Target, a DUF6894 domain-containing protein from Neorhizobium: MQRFYLHLNYLHDFVADPDGSEYPDLQTARFEALQGTRDLAADCLRRGEEFKLWSVRVCNADGDMLDEVFVQEALEGIIPVIAVPSASTVSTL

Starting minibinder, 94 residues: SKEERRRKLLRSLAFGAFKVRIKYRGLPREEFDEHIFDKVIEMLSPLTKKEVIELLKFAKKHKNEFPDFVSILIDIIFEQIEKGEGEKLLEKAQ

Folding the sequences together gives this model.
């Protein structure tokens, strides 16, 4: 078990995780950050709220950034990114 | 200022709720929202009942000024209060 900090990175704001959470490894911490992002996005959709989160930064206790989970990555395969509609109209690919 | 402290507290509550989202994902929404509300009760228990009421009034007035993870928490809190769970929040306060 290792302590990871899941900081919420917004375009014009940054919300630090005050206590962190224990996970067995970085891969687990990253997976939990991705799933938490999806859950928050689902609530935003259900309530008609604008989803403003940009990424979740996964850090260690020393403040080193070990990984960053972008919202676009978390929603990939579920809600195609807007740039992808241009790709879907490009029949040559 | 009082407003700055209230904003900081609401952000802290919403972060607590975000961790509840991670821990309890996959539950039916009602159970999930109840866990979030229980976390809020726990985190607000050091405040006086008056301070809790003042925080809730501030949150409702300024809801749209917050990031989504905070504004959604505020919605969940007031939905629980509308269901009659508001007494639990005040009972645990000082």
């Amino acid at each position: 078990m290792q302590r990871f900090y899941l900081h919420l990175n917004y375009l014009h704001d940054f919300v630090a995780d005050p206590d962190g959470s224990e996970y067995p490894d970085l891969q687990t911490a990253r997976f939990e950050a991705l799933q938490g992002t999806r859950d928050l996005a689902a609530d935003c959709l259900r309530r008609g709220e604008e989803f403003k989160l940009w990424s979740v930064r996964v850090c260690n206790a020393d403040g080193d950034m070990l990984d960053e989970v972008f919202v676009q990555e978390a929603l990939e395969g579920i809600i195609p990114v807007i740039a992808v509609p241009s790709a879907s109209t490009v029949s040559t690919l | 200022s009082k407003e700055e402290r209230r904003r900081k507290l609401l952000r802290s509550l919403a972060f607590g709720a975000f961790k509840v989202r991670i821990k309890y994902r996959g539950l039916p929404r009602e159970e999930f929202d109840e866990h979030i509300f229980d976390k809020v009760i726990e985190m607000l228990s050091p405040l006086t009942k008056k301070e809790v009421i003042e925080l809730l009034k501030f949150a409702k007035k300024h809801k749209n000024e917050f990031p989504d993870f905070v504004s959604i928490l505020i919605d969940i809190i007031f939905e629980q209060i509308e269901k009659g769970e508001g007494e639990k929040l005040l009972e645990k306060a000082q």

The site on the target comprised a strand bearing Leu8, a loop running from Tyr10 to Gly20, and a helix whose Gly36 and Leu40 lay among the charged Glu32, Asp39, Asp43, Arg46 and Arg47. In the starting design, binder helix 1 reached across all three. Binder helix 4 met the end of the target helix, the loop after it and the region around target Tyr10. All structures and binding effects described here were computed, and none was measured in a laboratory.

## Mutant 1: E79Q

Binder Glu79, on helix 4, formed a salt bridge with target Arg47. With E79Q in place, the binder was predicted to hold the target about as before, and the starting design remained the incumbent. Gln79 only grazed Arg47, which suggested that the salt bridge had contributed little.

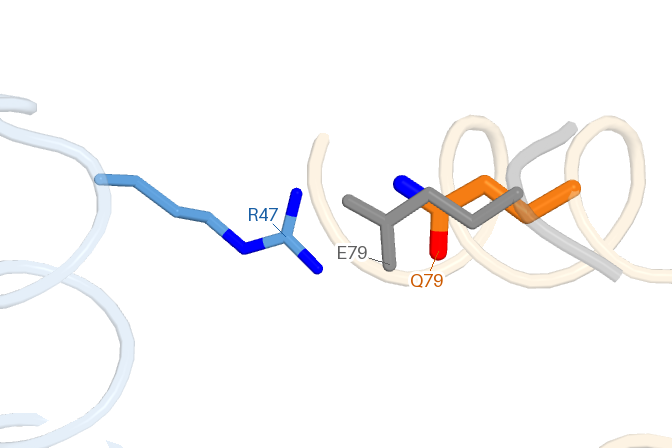
E79Q beside target Arg47, with the old side chain in gray, the new one in orange and the target in blue. The close-ups each come from a single predicted structure, whose polar contacts are dashed; the text follows the consensus of the predictions, so the two can differ.

## Mutant 2: R29D and F32N

On binder helix 2, Arg29 rested against the similarly charged target Arg46, and Phe32 brushed target Asp39. Applied to the incumbent, R29D and F32N were roughly neutral for predicted binding and were not kept.

Asp29 formed a salt bridge with Arg46, while Asn32 had no lasting contact. Binder Asp33 paired with target Arg47, target Asp39 switched partners from binder Arg21 to Arg25, and binder Ile22 left target Glu32. The gains and losses may have cancelled.

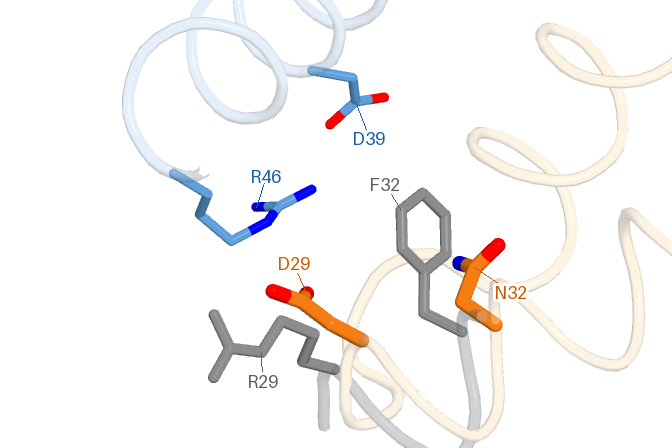
R29D and F32N with target Asp39 and Arg46.

## Mutant 3: I72Q

Binder Ile72, on helix 4, lay against target Asp43, Cys44 and Arg47. The I72Q mutant was predicted to be a weaker binder than the incumbent and was set aside. It could not be placed reliably on the target, so its contacts were unknown. A polar amide was probably a poor match for cysteine and the nonpolar stems of the charged side chains.

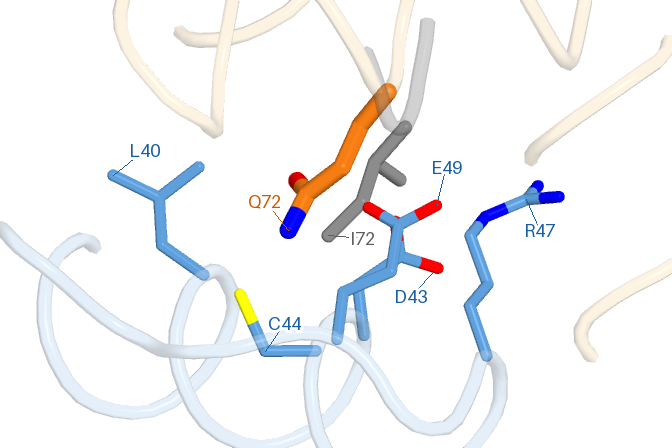
I72Q with target Leu40, Asp43, Cys44, Arg47 and Glu49.

## Mutant 4: R11Q and R21V

On binder helix 1, Arg11 paired with target Asp13, while Arg21 lay against target Leu40 and formed salt bridges with Asp39 and Asp43. Once R11Q and R21V were introduced, modelled binding was looser, and the incumbent stood. No dependable complex emerged. Losing positive charge opposite these aspartates was a plausible cause, though the effects of the two replacements could not be separated.

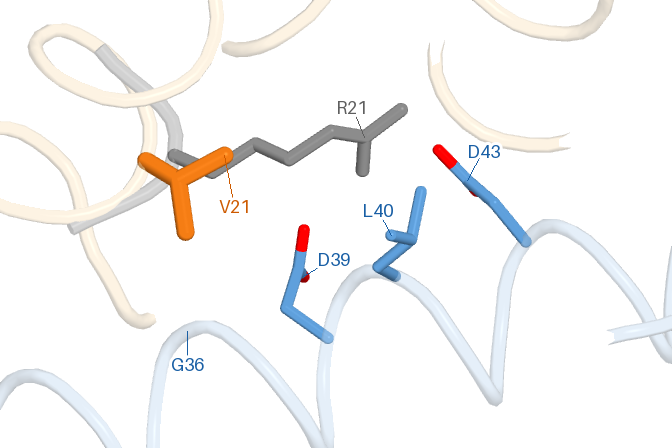
R21V, laid onto the earlier design's pose, with target Gly36, Asp39, Leu40 and Asp43.

## Mutant 5: F15I

Binder Phe15, on helix 1, covered target Leu8 and the loop from Val15 to Pro18. Applied to the incumbent, F15I was predicted to favor binding, and this mutant became the new incumbent.

Ile15 touched a smaller patch, target Leu8 and Asp17. Elsewhere, binder Arg11 gained a hydrogen bond to the backbone of target Phe14, binder Asp33 paired with target Arg47, and binder Ile72 reached target Glu49. A less bulky hydrophobic side chain may have let the rest of the interface settle closer.

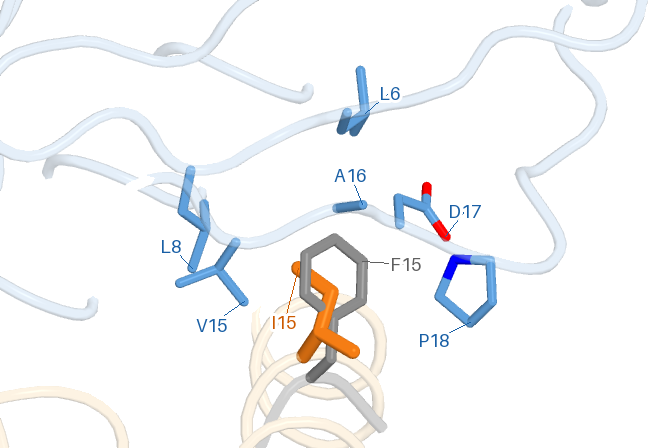
F15I with target Leu6, Leu8 and Val15 through Pro18.

## Mutant 6: I22T

Binder Ile22, on helix 1, leaned on target Glu32. The I22T mutant was computed to be a far weaker binder than the incumbent and was dropped. Its position on the target was uncertain. Threonine preserved the branching of isoleucine but was shorter and carried a hydroxyl, so the position seemed to need nonpolar bulk.

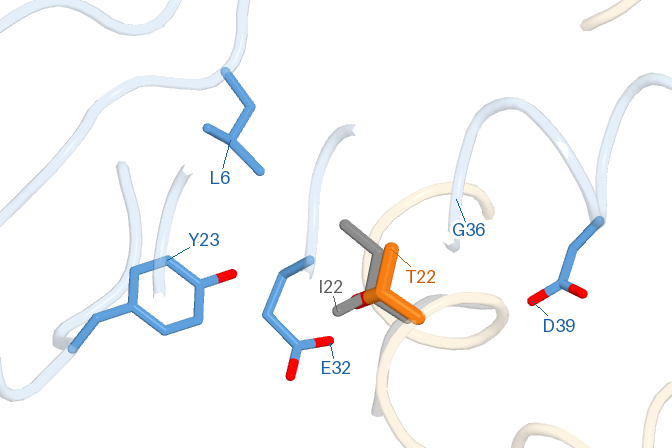
I22T with target Leu6, Tyr23, Glu32, Gly36 and Asp39.

## Mutant 7: D68R

Binder Asp68, at the start of helix 4, nestled against target Tyr10, Cys44 and Phe51. It hydrogen-bonded to that tyrosine and to the target backbone at Lys52 and Leu53. With D68R in place, predicted binding was much looser, and the incumbent was retained.

Modelling gave no trustworthy arrangement of the two chains. A short carboxylate is well suited to accepting hydrogen bonds from backbone amides, and arginine, a long, positive donor, probably could neither fit the space nor make those bonds.

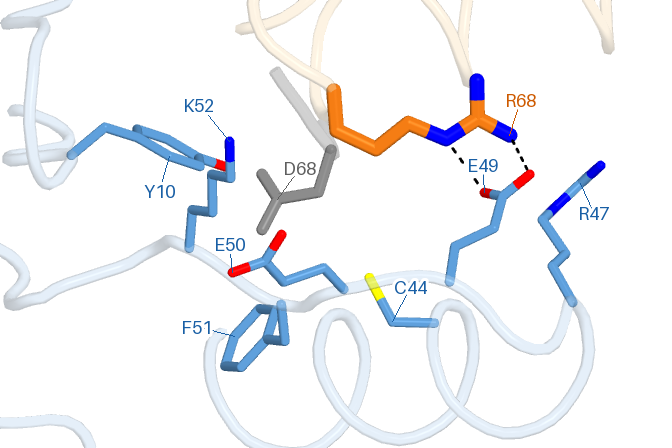
D68R with target Tyr10, Cys44, Arg47 and Glu49 through Lys52.

## Mutant 8: R11K and I72M

Binder Arg11 engaged target Asp13 and the Phe14 backbone, while binder Ile72 sat against target Asp43, Cys44, Arg47 and Glu49. Applied together, R11K and I72M were predicted to disfavor binding, and the pair was not kept. The complex was too uncertain to reveal new contacts. Both replacements preserved charge, which pointed toward side-chain shape, but this mutant alone could not show which was responsible.

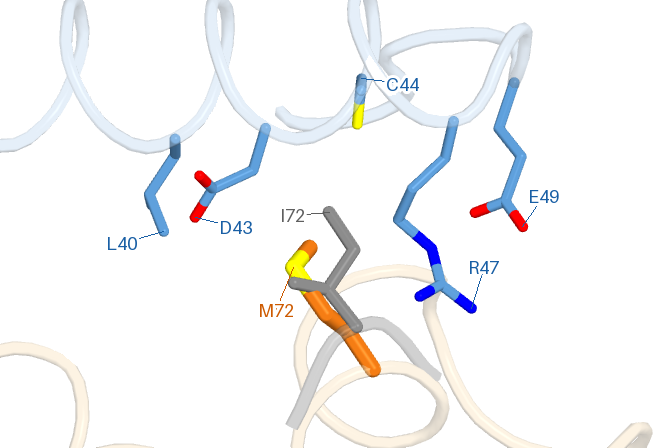
I72M with target Leu40, Asp43, Cys44, Arg47 and Glu49.

## Mutant 9: R11K

Here R11K alone replaced the helix 1 arginine that held target Asp13 and the Phe14 backbone. The mutant was predicted to be a stronger binder and took over as the incumbent.

Lys11 kept the salt bridge, gave up the backbone hydrogen bond and lay against target Val15, while binder Ile15 picked up target Ala16. The slimmer lysine may have fitted the loop better while supplying the same charge. By comparison, I72M was the likely liability in mutant 8.

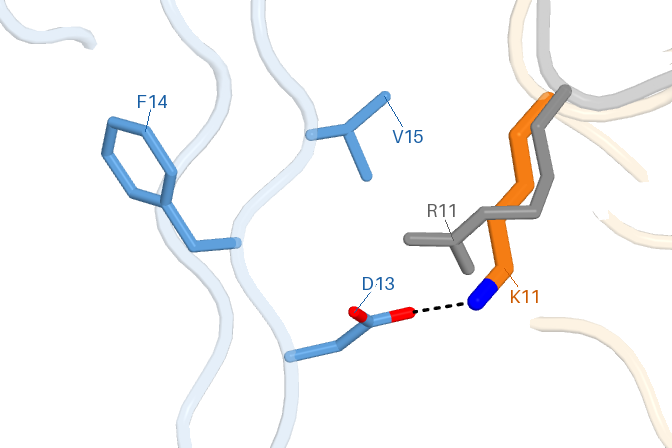
R11K with target Asp13, Phe14 and Val15.

## Mutant 10: E79K

Binder Glu79 was still paired with target Arg47. Once E79K reversed its charge, the binder was expected to hold the target more loosely, so glutamate stayed.

Lys79 found no stable partner. Target Arg47 traded its salt bridge with binder Asp33 for one with binder Asp75, and binder Ile72 lost target Glu49. Since neutral glutamine had been tolerated, repulsion from Arg47 seemed a better explanation than the missing Glu79 bridge.

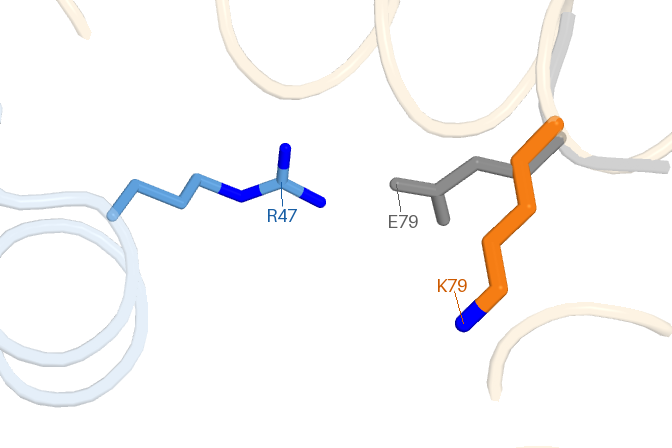
E79K with target Arg47.

## Mutant 11: F18Q

Binder Phe18, on helix 1, pressed against target Leu8, Gly36 and Thr37. Applied to the incumbent, F18Q strongly disfavored modelled binding and was discarded.

Gln18 made a hydrogen bond to the Gly36 backbone but lost the ring's packing, and binder Ile15 came away from target Ala16 and Asp17. Glycine leaves a hollow on a helix surface that a large ring can cover, and a polar contact apparently could not make up for that burial.

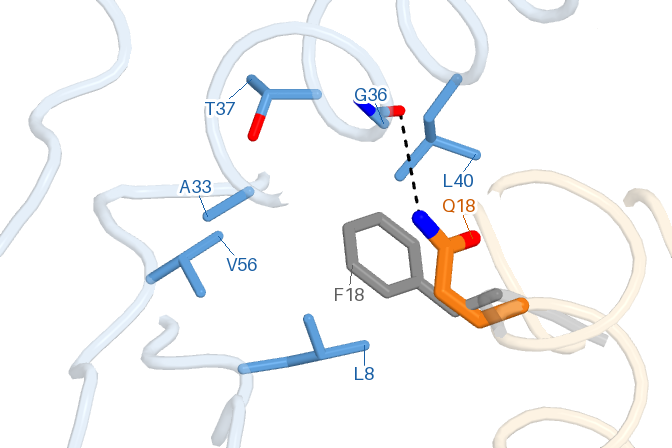
F18Q with target Leu8, Ala33, Gly36, Thr37, Leu40 and Val56.

## Mutant 12: I22K

In the incumbent, binder Ile22 touched target Glu32 and Gly36. The I22K mutant was predicted to be a much weaker binder and was not carried forward.

Lys22 only skimmed target Tyr23 and Glu32, forming no salt bridge. Nearby, binder Phe18 shifted from target Thr37 to Leu40, and binder Arg21 lost both Leu40 and its bridge to target Asp39. Together with I22T, this suggested that position 22 needed hydrophobic packing despite its acidic neighbor.

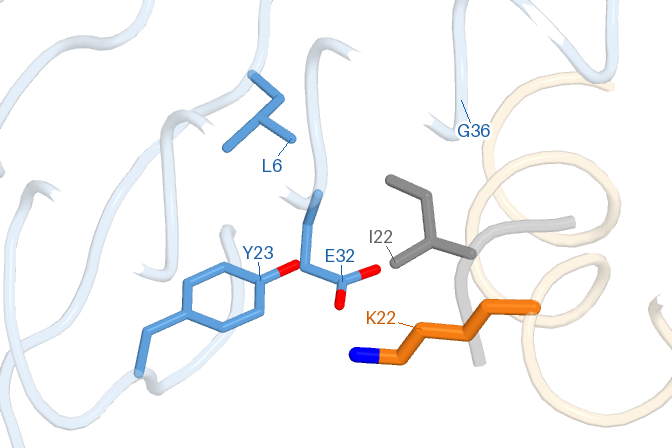
I22K with target Leu6, Tyr23, Glu32 and Gly36.

## Mutant 13: F69S

Binder Phe69, on helix 4, contacted a hydrophobic patch made of target Leu8, Tyr10, Val15 and Leu40. With F69S in place, predicted binding was far tighter, and the mutant became the incumbent.

Ser69 hydrogen-bonded to Tyr10 through both its side chain and its backbone. Binder Lys11 gained a hydrogen bond to the target Phe14 backbone, binder Ile15 reached target Pro18, and binder Phe32 settled on target Asp39. The ring may have crowded the interface despite its hydrophobic partners, whereas serine left room and satisfied the tyrosine hydroxyl.

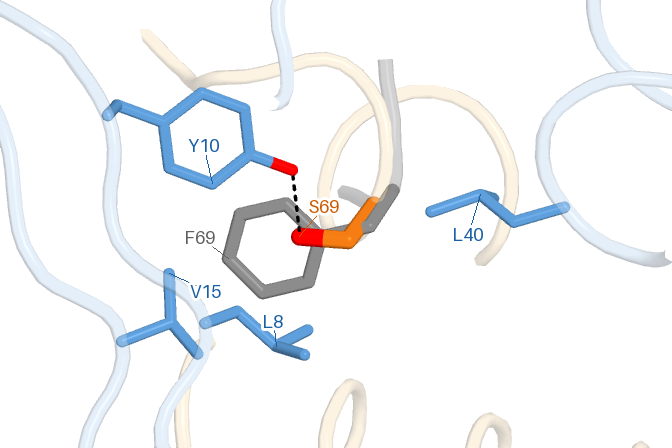
F69S with target Leu8, Tyr10, Val15 and Leu40.

## Mutant 14: R29P and F32I

Binder Arg29 now bridged to target Asp39 while still lying against target Arg46, and binder Phe32 also rested on Asp39. Applied together, R29P and F32I favored computed binding, and both entered the incumbent.

Pro29 kept the Arg46 contact without the like charge, and Ile32 scarcely reached Asp39. Binder Lys19 gained a hydrogen bond to target Ser21 and binder Ile22 met target Gly36, although binder Arg21 came near Arg46. Mutant 2 had also removed the positive charge at position 29, with no net benefit, so local shape or rigidity may have mattered. Neither replacement could be credited alone.

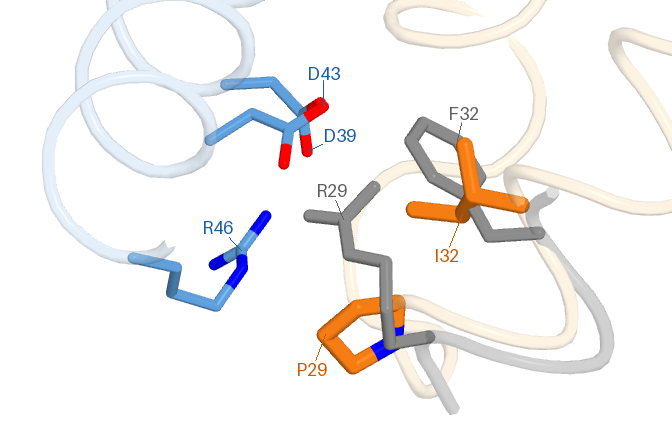
R29P and F32I with target Asp39, Asp43 and Arg46.

## Mutant 15: S12A and I15A

On binder helix 1, Ser12 touched target Pro18, and Ile15 spanned target Leu8 and Val15 through Pro18. The mutant carrying S12A and I15A was predicted to bind about as well as the incumbent, which stayed in place.

Ala12 still met Pro18, but Ala15 retained only target Asp17. Binder Phe18 gained packing with target Val56, as did binder Lys19 with Asp17, while the hydrogen bonds to target Phe14 and Ser21 disappeared. Position 15 apparently needed little bulk, although S12A could have masked a loss.

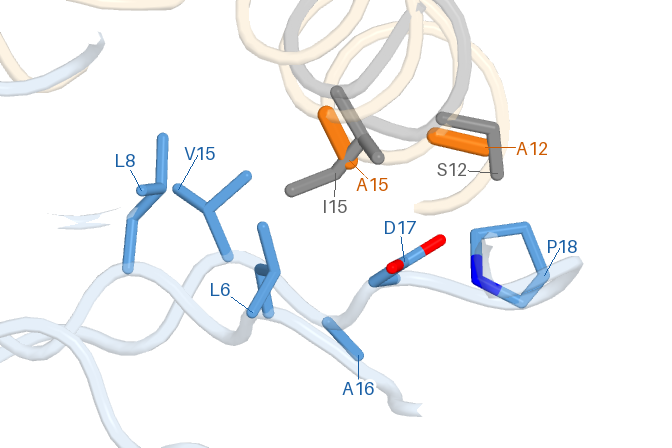
S12A and I15A with target Leu6, Leu8 and Val15 through Pro18.

## Mutant 16: E79D

Binder Glu79 had maintained its salt bridge with target Arg47. With E79D in place, modelled binding was essentially unchanged, and the incumbent stood. Asp79 made the same bridge with a shorter side chain, suggesting that reach mattered little here.

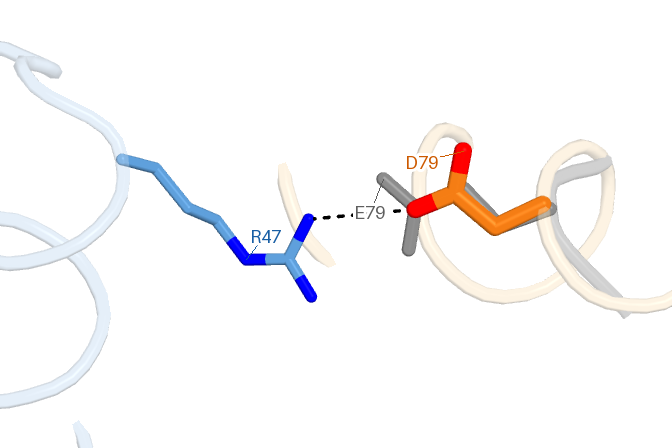
E79D with target Arg47.

## The final design

The best design was mutant 14, which carried R11K, F15I, R29P, F32I and F69S. It was predicted to bind far better than the start, and its interface was modelled with confidence.

Final sequence: SKEERRRKLLKSLAIGAFKVRIKYRGLPPEEIDEHIFDKVIEMLSPLTKKEVIELLKFAKKHKNEFPDSVSILIDIIFEQIEKGEGEKLLEKAQ

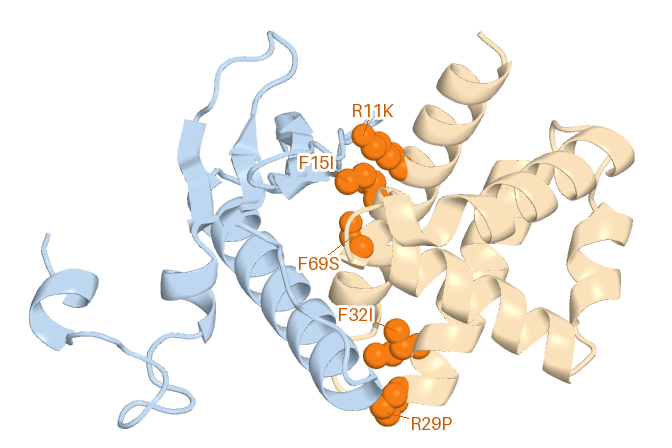
The final complex, with the target in pale blue, the binder in pale orange and the side chains that differ from the start as orange spheres.

## What the target wanted

Along the target helix, the predictions favored hydrophobic binder residues: Phe18 over target Gly36 and nearby Leu8, Ile22 beside target Glu32, and Ile72 against target Cys44 and Arg47. Around target Tyr10 they favored short polar ones, namely binder Ser69 and Asp68, the latter also bonding to the target backbone at Lys52 and Leu53.

The favored designs also matched the target's charges, with binder Lys11 at target Asp13 and binder Arg21 between target Asp39 and Asp43, although Arg21 was never replaced alone. Binder position 15 did better with isoleucine than phenylalanine, Pro29 and Ile32 helped as a pair, and position 79 accepted either acid or glutamine.

For the binder, the predictions argued most strongly against polar or charged replacements at 18 and 22, arginine at 68 and a bulky ring at 69. They also disfavored glutamine and probably methionine at 72, removing the positive charges at 11 and 21 together, and placing lysine at 79 near target Arg47.